A binder for this site has to cover mixed chemistry: aromatic and aliphatic side chains lie among charged and polar ones, across strands, loops and a helix. Burying oily surface is generally favorable, but burying a polar group without a partner carries a cost. The target is a siderophore-interacting protein from Actinomycetes, and the binder is a helical miniprotein of 86 residues. All structures and binding effects here are computed, not measured.

Target sequence: MSELPRLMPTDPEMFRATVLSSTRVSASFQRVTLDGPGLDGFAWQGHDHWFRFFVPATPGAALVLPEVEGRSWWQAYLAIDEARRPHCSNYTVADLRRAGGRDTATEIDVDVVLHADETGQLAGRVARWAVAATPGTPVALLDQGPMFDPPADTRRVH

Starting binder: QDLSDPDRYRALIASIADDDDLDLEDLLRALADLFDSIDNDPDLSRRDKRALYGEILNAVDEIVEAFDDEDAWDIFFAYFRELRRQ

Co-folded model of the target and the binder:
């Protein structure tokens, strides 16, 4: 009996960054631009490149991150005291800019969707954070790579 | 005029994620099918597609939490790869 193949990254990397800017770019989107030397090694793997985005729960708070041990970060995240636990949601890379030389990021854009819940209030903890985010705020990206992995077996007849 | 409205897709994502009658595999298959439909929709902007991908990824997290099944992400991507292979 064989197990399902493991398709999620087995050793995802946590990247620390800071907010450079947060700007309303349309009725439905807030663009958060990230920078900092912690982005060294973050390479854009395509339009479907996604990550888990960790942001401080309160203004001025230190960013407390879970320990990443292989693929298992979720229990470490839940173990963080709730009052200090960062908000976390999934996003794709909207844009990536590089310094000359290596293919590492200097800046990353995240387009955070803005929509109302059933009460008419802005839905989602990261969305509410994004509209109020200020330059210098610490954040982190747990890199998950591309969603559209090539098939491992390409022996389909053409 | 027919408008390709990302809010329609968002409503479908929510409808799947809230369906109490579907089991884990059916929920994940439905989300993978919807992802494929969004990806192939020529009337959606790249920005709207990226946002909807994130919404689907968040729905999978909710399902993983609800079923407490650490393999659910691998199941989701296995269904997604199956769709692309065809």
């Amino acid at each position: 009996m064989s197990e399902l193949p493991r398709l999620m990254p087995t050793d995802p990397e946590m990247f620390r960054a800071t907010v450079l800017s947060s700007t309303r770019v349309s009725a439905s989107f807030q663009r958060v631009t990230l920078d900092g030397p912690g982005l060294d090694g973050f390479a854009w793997q395509g339009h479907d490149h996604w990550f888990r985005f960790f942001v401080p729960a309160t203004p001025g708070a230190a960013l407390v991150l879970p320990e990443v041990e292989g693929r298992s970060w979720w229990q470490a995240y839940l173990a963080i005291d709730e009052a200090r636990r960062p908000h976390c949601s999934n996003y794709t890379v909207a844009d990536l800019r590089r310094a000359g030389g290596r293919d590492t990021a200097t800046e990353i854009d995240v387009d955070v969707v803005l929509h109302a819940d059933e009460t008419g209030q802005l839905a989602g903890r990261v969305a509410r954070w994004a509209v109020a985010a200020t330059p210098g705020t610490p954040v982190a990206l747990l890199d998950q790579g591309p969603m559209f992995d090539p098939p491992a077996d390409t022996r389909r007849v053409h | 005029q027919d408008l390709s409205d990302p809010d329609r897709y968002r409503a479908l994502i929510a409808s799947i994620a809230d369906d109490d009658d579907l089991d884990l595999e059916d929920l994940l298959r439905a989300l993978a099918d919807l992802f494929d439909s969004i990806d192939n929709d020529p009337d959606l902007s790249r920005r709207d597609k990226r946002a909807l991908y994130g919404e689907i990824l968040n729905a999978v997290d909710e399902i993983v939490e609800a079923f407490d099944d650490e393999d659910a992400w691998d199941i989701f991507f296995a269904y997604f790869r199956e769709l692309r292979r065809q």

Mutations are always in the binder. Each design is built on and compared with the best so far, called the reference.

If we introduce p.Arg10Lys/p.Arg47Lys/p.Phe77Tyr, should we expect the binder to improve? No, expect a steep decline. In the starting binder, Arg10 rests on target His115, Arg47 pairs with target Asp111, and Phe77 sits among target Leu7, Met8, Trp50 and Met147. The mutant cannot be placed reliably on the target, so no single mutation can be blamed.

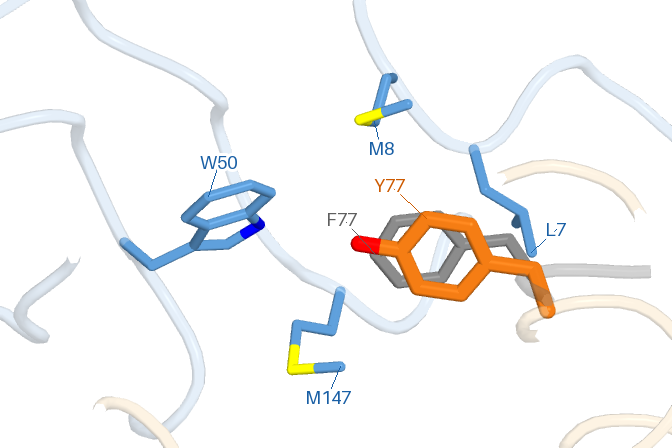
The p.Phe77Tyr site with target Leu7, Met8, Trp50 and Met147, showing the old side chain in gray, the new in orange and target residues in blue. Dashes in these pictures mark polar contacts in a single prediction; the discussion ignores those that don't recur across predictions.

Would p.Glu65Leu be a gain or a loss for binding? A predicted gain. In helix 3, Glu65 lies against target Trp74, while leucine reaches both Trp74 and Leu78. A hydrocarbon side chain probably suits this oily patch better than a carboxylate does. This design becomes the reference.

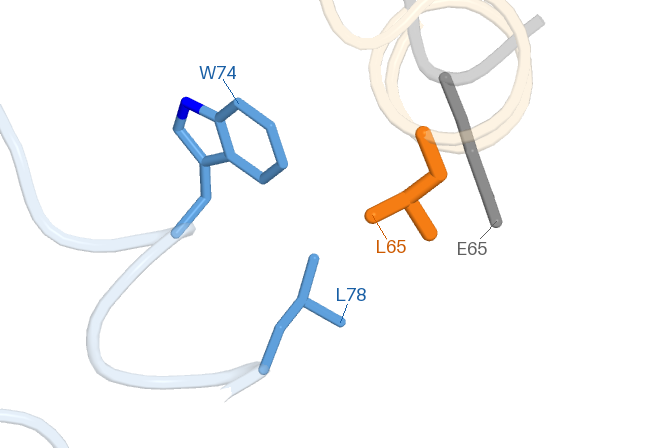
The p.Glu65Leu mutation beside target Trp74 and Leu78.

Is binding up, down or flat after p.Arg81Tyr? Flat, by prediction. This helix 4 position exchanges contact with target Leu7 for Phe148 and Pro150, while binder Leu65 loses target Leu78. The changes may cancel out, and Arg81 stays.

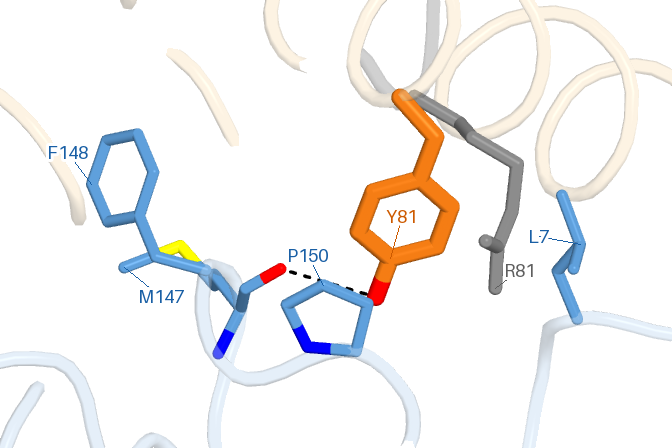
The p.Arg81Tyr mutation with target Leu7, Met147, Phe148 and Pro150.

Does p.Leu65Glu/p.Asp68Gly/p.Asp74Glu give the target a stronger partner than the reference? No, a weaker one is predicted. Binder positions 65 and 68 both let go of target Trp74, and Glu74 keeps the salt bridge to target Arg71 but not the one to Arg6. Undoing the helpful leucine plausibly contributes, though the other mutations may too.

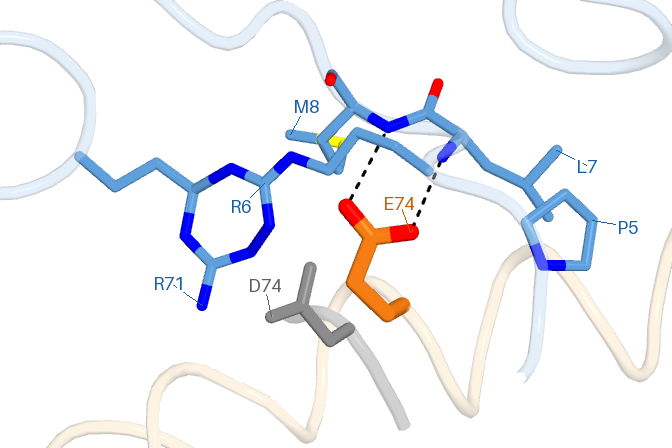
The p.Asp74Glu site with target Arg6, Leu7, Met8 and Arg71.

Should we expect an improvement from p.Arg50Thr? No, expect no meaningful change. Arg50, in helix 3, lies against target Thr92 and Ala94, and threonine retains only Thr92. The long, charged side chain seems dispensable, but the reference is unchanged.

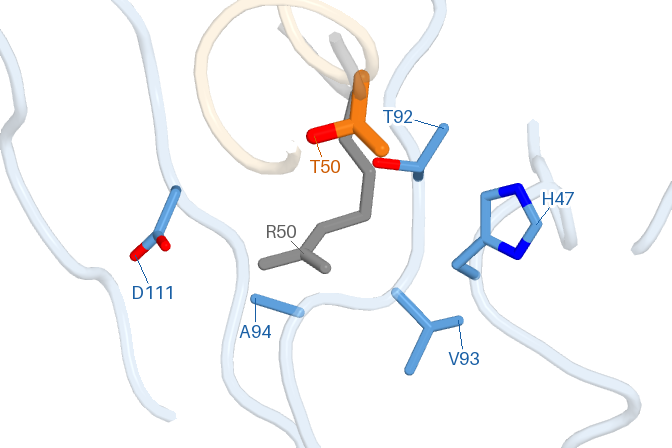
The p.Arg50Thr mutation with target Thr92, Ala94 and Asp111.

Is p.Ala51Ile a gain or a loss? A loss, in the model. Ala51 in helix 3 nestles against target Phe29 and Val113. Isoleucine keeps both and also reaches Asp111, so more contact is not necessarily better. Its branched bulk may crowd the site or shield that carboxylate from water.

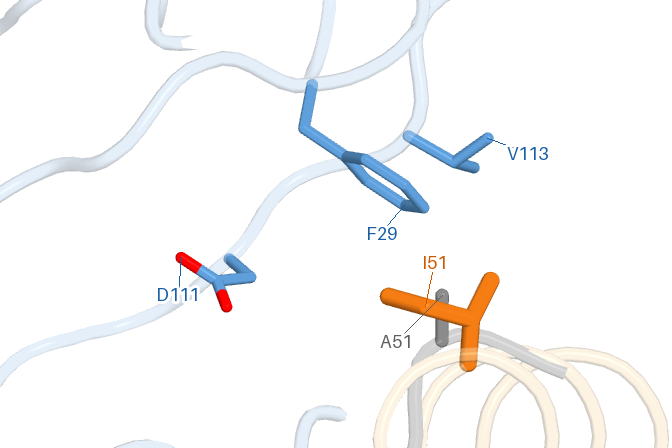
The p.Ala51Ile mutation with target Phe29, Asp111 and Val113.

Up, down or flat: where does p.Asp61Gly leave binding? Far down, by prediction. Asp61 forms a salt bridge with target Arg52 and a hydrogen bond with Asn90, and glycine makes neither. Losing this polar anchor is the likely cause, and glycine may also loosen helix 3.

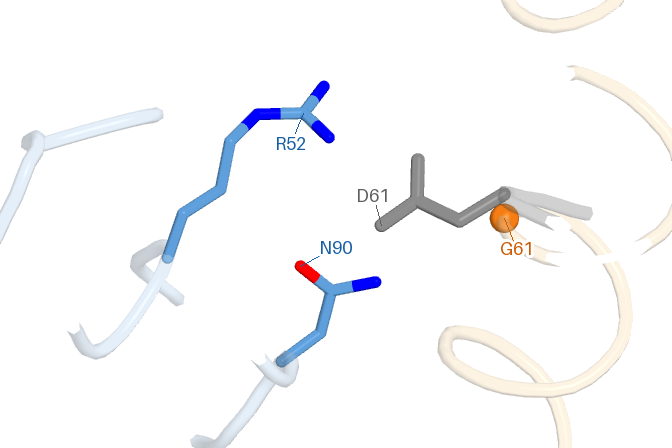
The p.Asp61Gly mutation opposite target Arg52 and Asn90.

Would the target find a stronger partner in p.Arg47Glu/p.Phe77Tyr/p.Arg81Gln? No, a much weaker one is expected. Glu47 still meets target Phe29 and removes a positive charge near target Arg31. However, Tyr77 loses target Met8 and Trp50, and Gln81 leaves Leu7 to graze Met147 and Phe148. A hydroxyl may fit poorly in the oily pocket around position 77, but tyrosine is never tested alone.

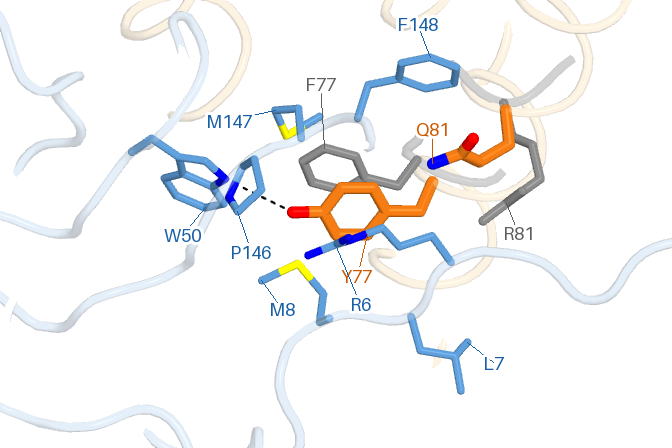
The p.Phe77Tyr and p.Arg81Gln sites with target Leu7, Met8, Trp50, Met147 and Phe148.

If we make p.Ala51Met/p.Tyr53Leu/p.Val64Ser, should the binder improve? No, expect a large decline. Among these helix 3 mutations, Met51 keeps alanine's partners and Ser64 just brushes target Trp74, while Leu53 loses the tyrosine's hold on target Thr92 and Met147. The missing ring and the added bulk at 51 are both plausible causes.

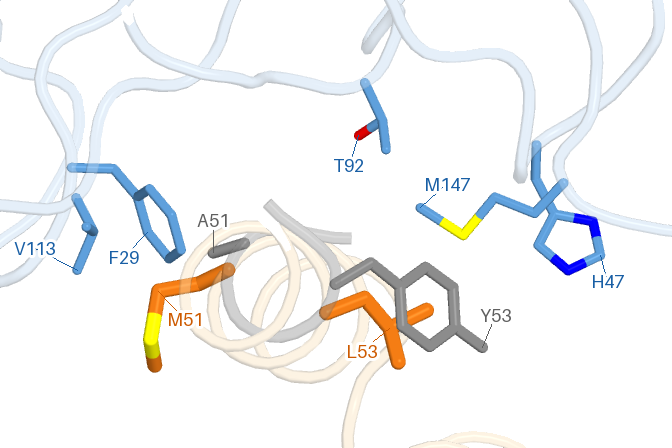
The p.Ala51Met and p.Tyr53Leu sites with target Phe29, Thr92, Val113 and Met147.

Does binding gain or lose from p.Arg10Asn? It is predicted to lose. Arg10 extends from helix 1 onto target His115, whereas the shorter asparagine only skims His115 and Val113. Arginine's flat guanidinium group may lie particularly well against the histidine ring.

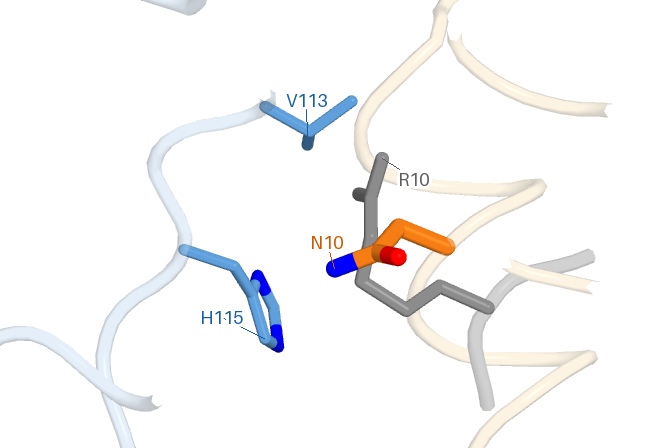
The p.Arg10Asn mutation near target Val113 and His115.

After p.Leu57Val, is binding up, down or flat? Sharply down, in the model. Both side chains touch target Trp50, Asn90 and Met147, but the backbone hydrogen bond to Asn90 disappears. Valine is shorter, branches closer to the backbone and is less at home in a helix, so it may seat helix 3 poorly.

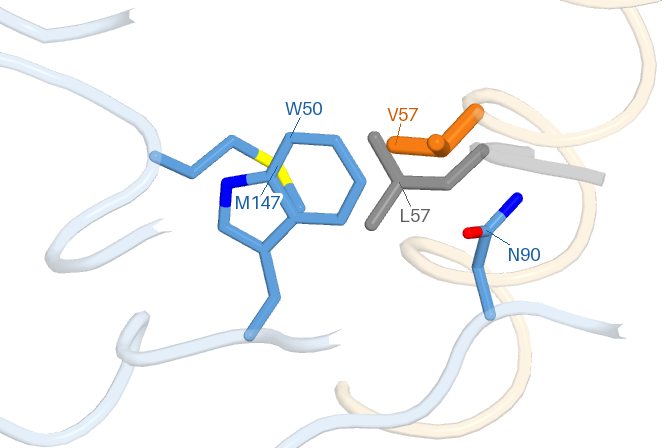
The p.Leu57Val mutation with target Trp50, Asn90 and Met147.

Is p.Leu57Val/p.Trp73His/p.Phe77Met a stronger partner than the reference? No, it is predicted to be far weaker. All three original side chains meet target Trp50, and with them replaced, no dependable binding arrangement emerges. Val57 is already costly alone, so this says little about the two helix 4 mutations.

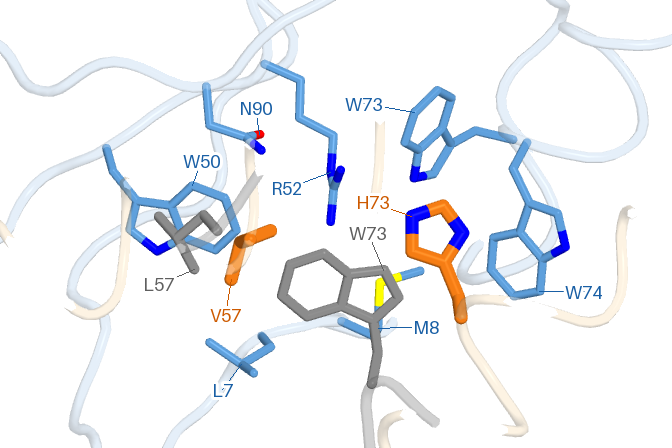
The p.Leu57Val and p.Trp73His sites with target Met8, Trp50, Arg52 and Asn90.

Should we expect p.Asp18Arg/p.Arg47Ile/p.Val64Ala to improve the binder? Yes, improvement is expected. Ile47 keeps the contact with target Phe29 without putting a positive charge near target Arg31. Arg18 and Ala64, at positions that had no steady contact, lightly touch target Glu118 and Trp74, respectively. In helix 4, Phe80 and Arg81 gain target Pro5, and Arg84 hydrogen-bonds to the backbone of target Glu3. Credit cannot be divided among the mutations, and all three enter the reference.

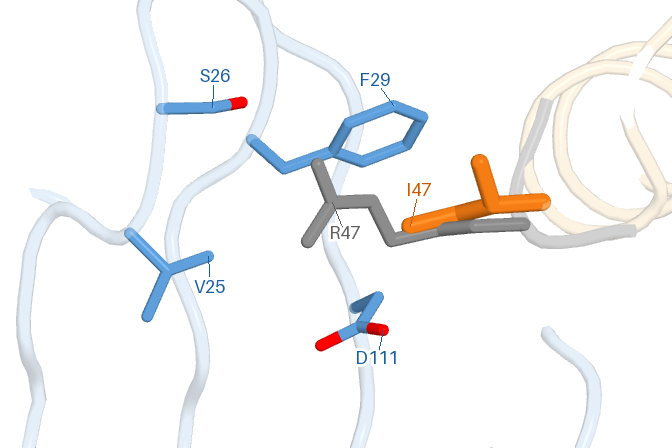
The p.Arg47Ile site with target Val25, Ser26, Phe29 and Asp111.

Would p.Trp73Met count as a gain or a loss? A computed gain. In the reference, the binder's tryptophan touches target Met8, Arg52, Trp73 and Trp74. Methionine settles on target Met8 and Trp50, and neighboring binder Asp74 also gains Met8. A slim, flexible side chain may fit this hydrophobic spot better than a rigid double ring. The mutation is carried forward.

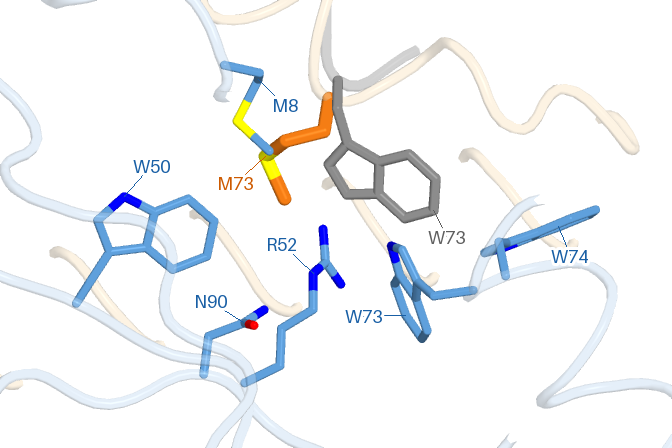
The p.Trp73Met mutation with target Met8, Trp50, Arg52, Trp73 and Trp74.

Does p.Leu44Ile/p.Asp48Glu/p.Ala78Gln send binding up or down, or leave it flat? The prediction is flat. Loop position 44 stays clear of the target, and position 48 still only grazes target Phe29. Gln78 lies against target Leu7 and hydrogen-bonds to the backbone of Pro5, but binder Phe77 and Phe80 lose Pro5, perhaps offsetting this. The reference stands.

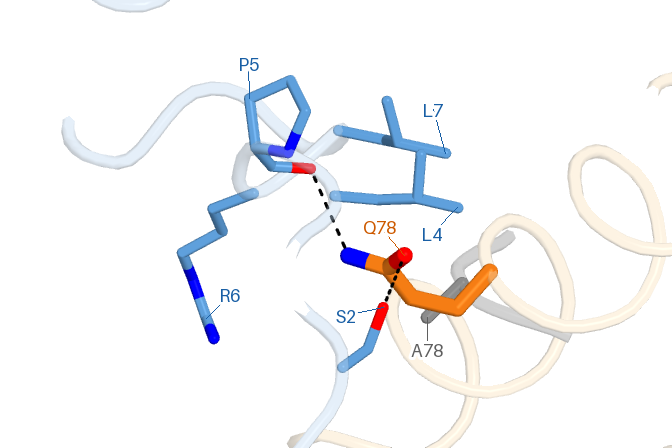
The p.Ala78Gln site with target Leu4, Pro5, Arg6 and Leu7.

Does p.Arg10Lys offer the target a stronger partner? No, a far weaker one is predicted. Lysine keeps both the charge and the contact with target His115, although binder Glu70 loses its packing against target Gln75. The contacts do not explain so large a drop. Taken with the asparagine result, it suggests that arginine's shape matters here, beyond its charge.

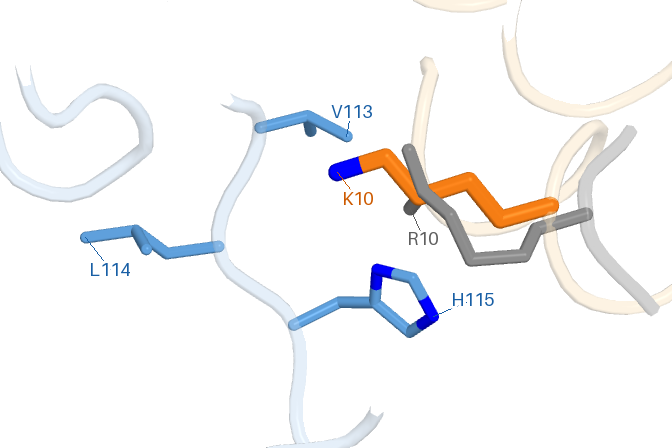
The p.Arg10Lys mutation with target Val113, Leu114 and His115.

The best design overall is p.Asp18Arg/p.Arg47Ile/p.Val64Ala/p.Glu65Leu/p.Trp73Met. It is predicted to bind far better than the starting binder, and its interface is modelled with confidence.

Its sequence: QDLSDPDRYRALIASIARDDDLDLEDLLRALADLFDSIDNDPDLSRIDKRALYGEILNAVDEIALAFDDEDAMDIFFAYFRELRRQ

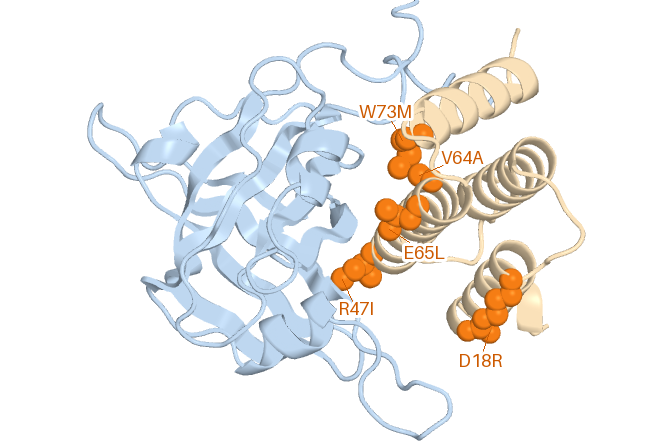
The final complex, with the target in pale blue, the binder in pale orange and side chains that differ from the start as orange spheres.

What, then, does this target want from a binder? The predictions favor an interface carried by helices 3 and 4, with hydrophobic packing around a polar anchor. In helix 3, that means a small Ala51 against target Phe29 and Val113, Leu57 on target Trp50 and Asn90, and Leu65 on target Trp74 and Leu78. The anchor is acidic Asp61, paired with target Arg52 and Asn90, while binder Asn58 also hydrogen-bonds to Asn90. The models also prefer flexible Met73 against target Met8 and Trp50, and arginine at position 10 against target His115.

Uncharged Ile47 and aromatic Tyr53 and Phe77 look worth keeping, though the evidence comes only from combined mutations. Positions 50 and 81 each tolerate the replacement tried alone. The predictions argue against bulk at 51, valine at 57, glycine at 61, a return to glutamate at 65, and asparagine or even lysine at 10.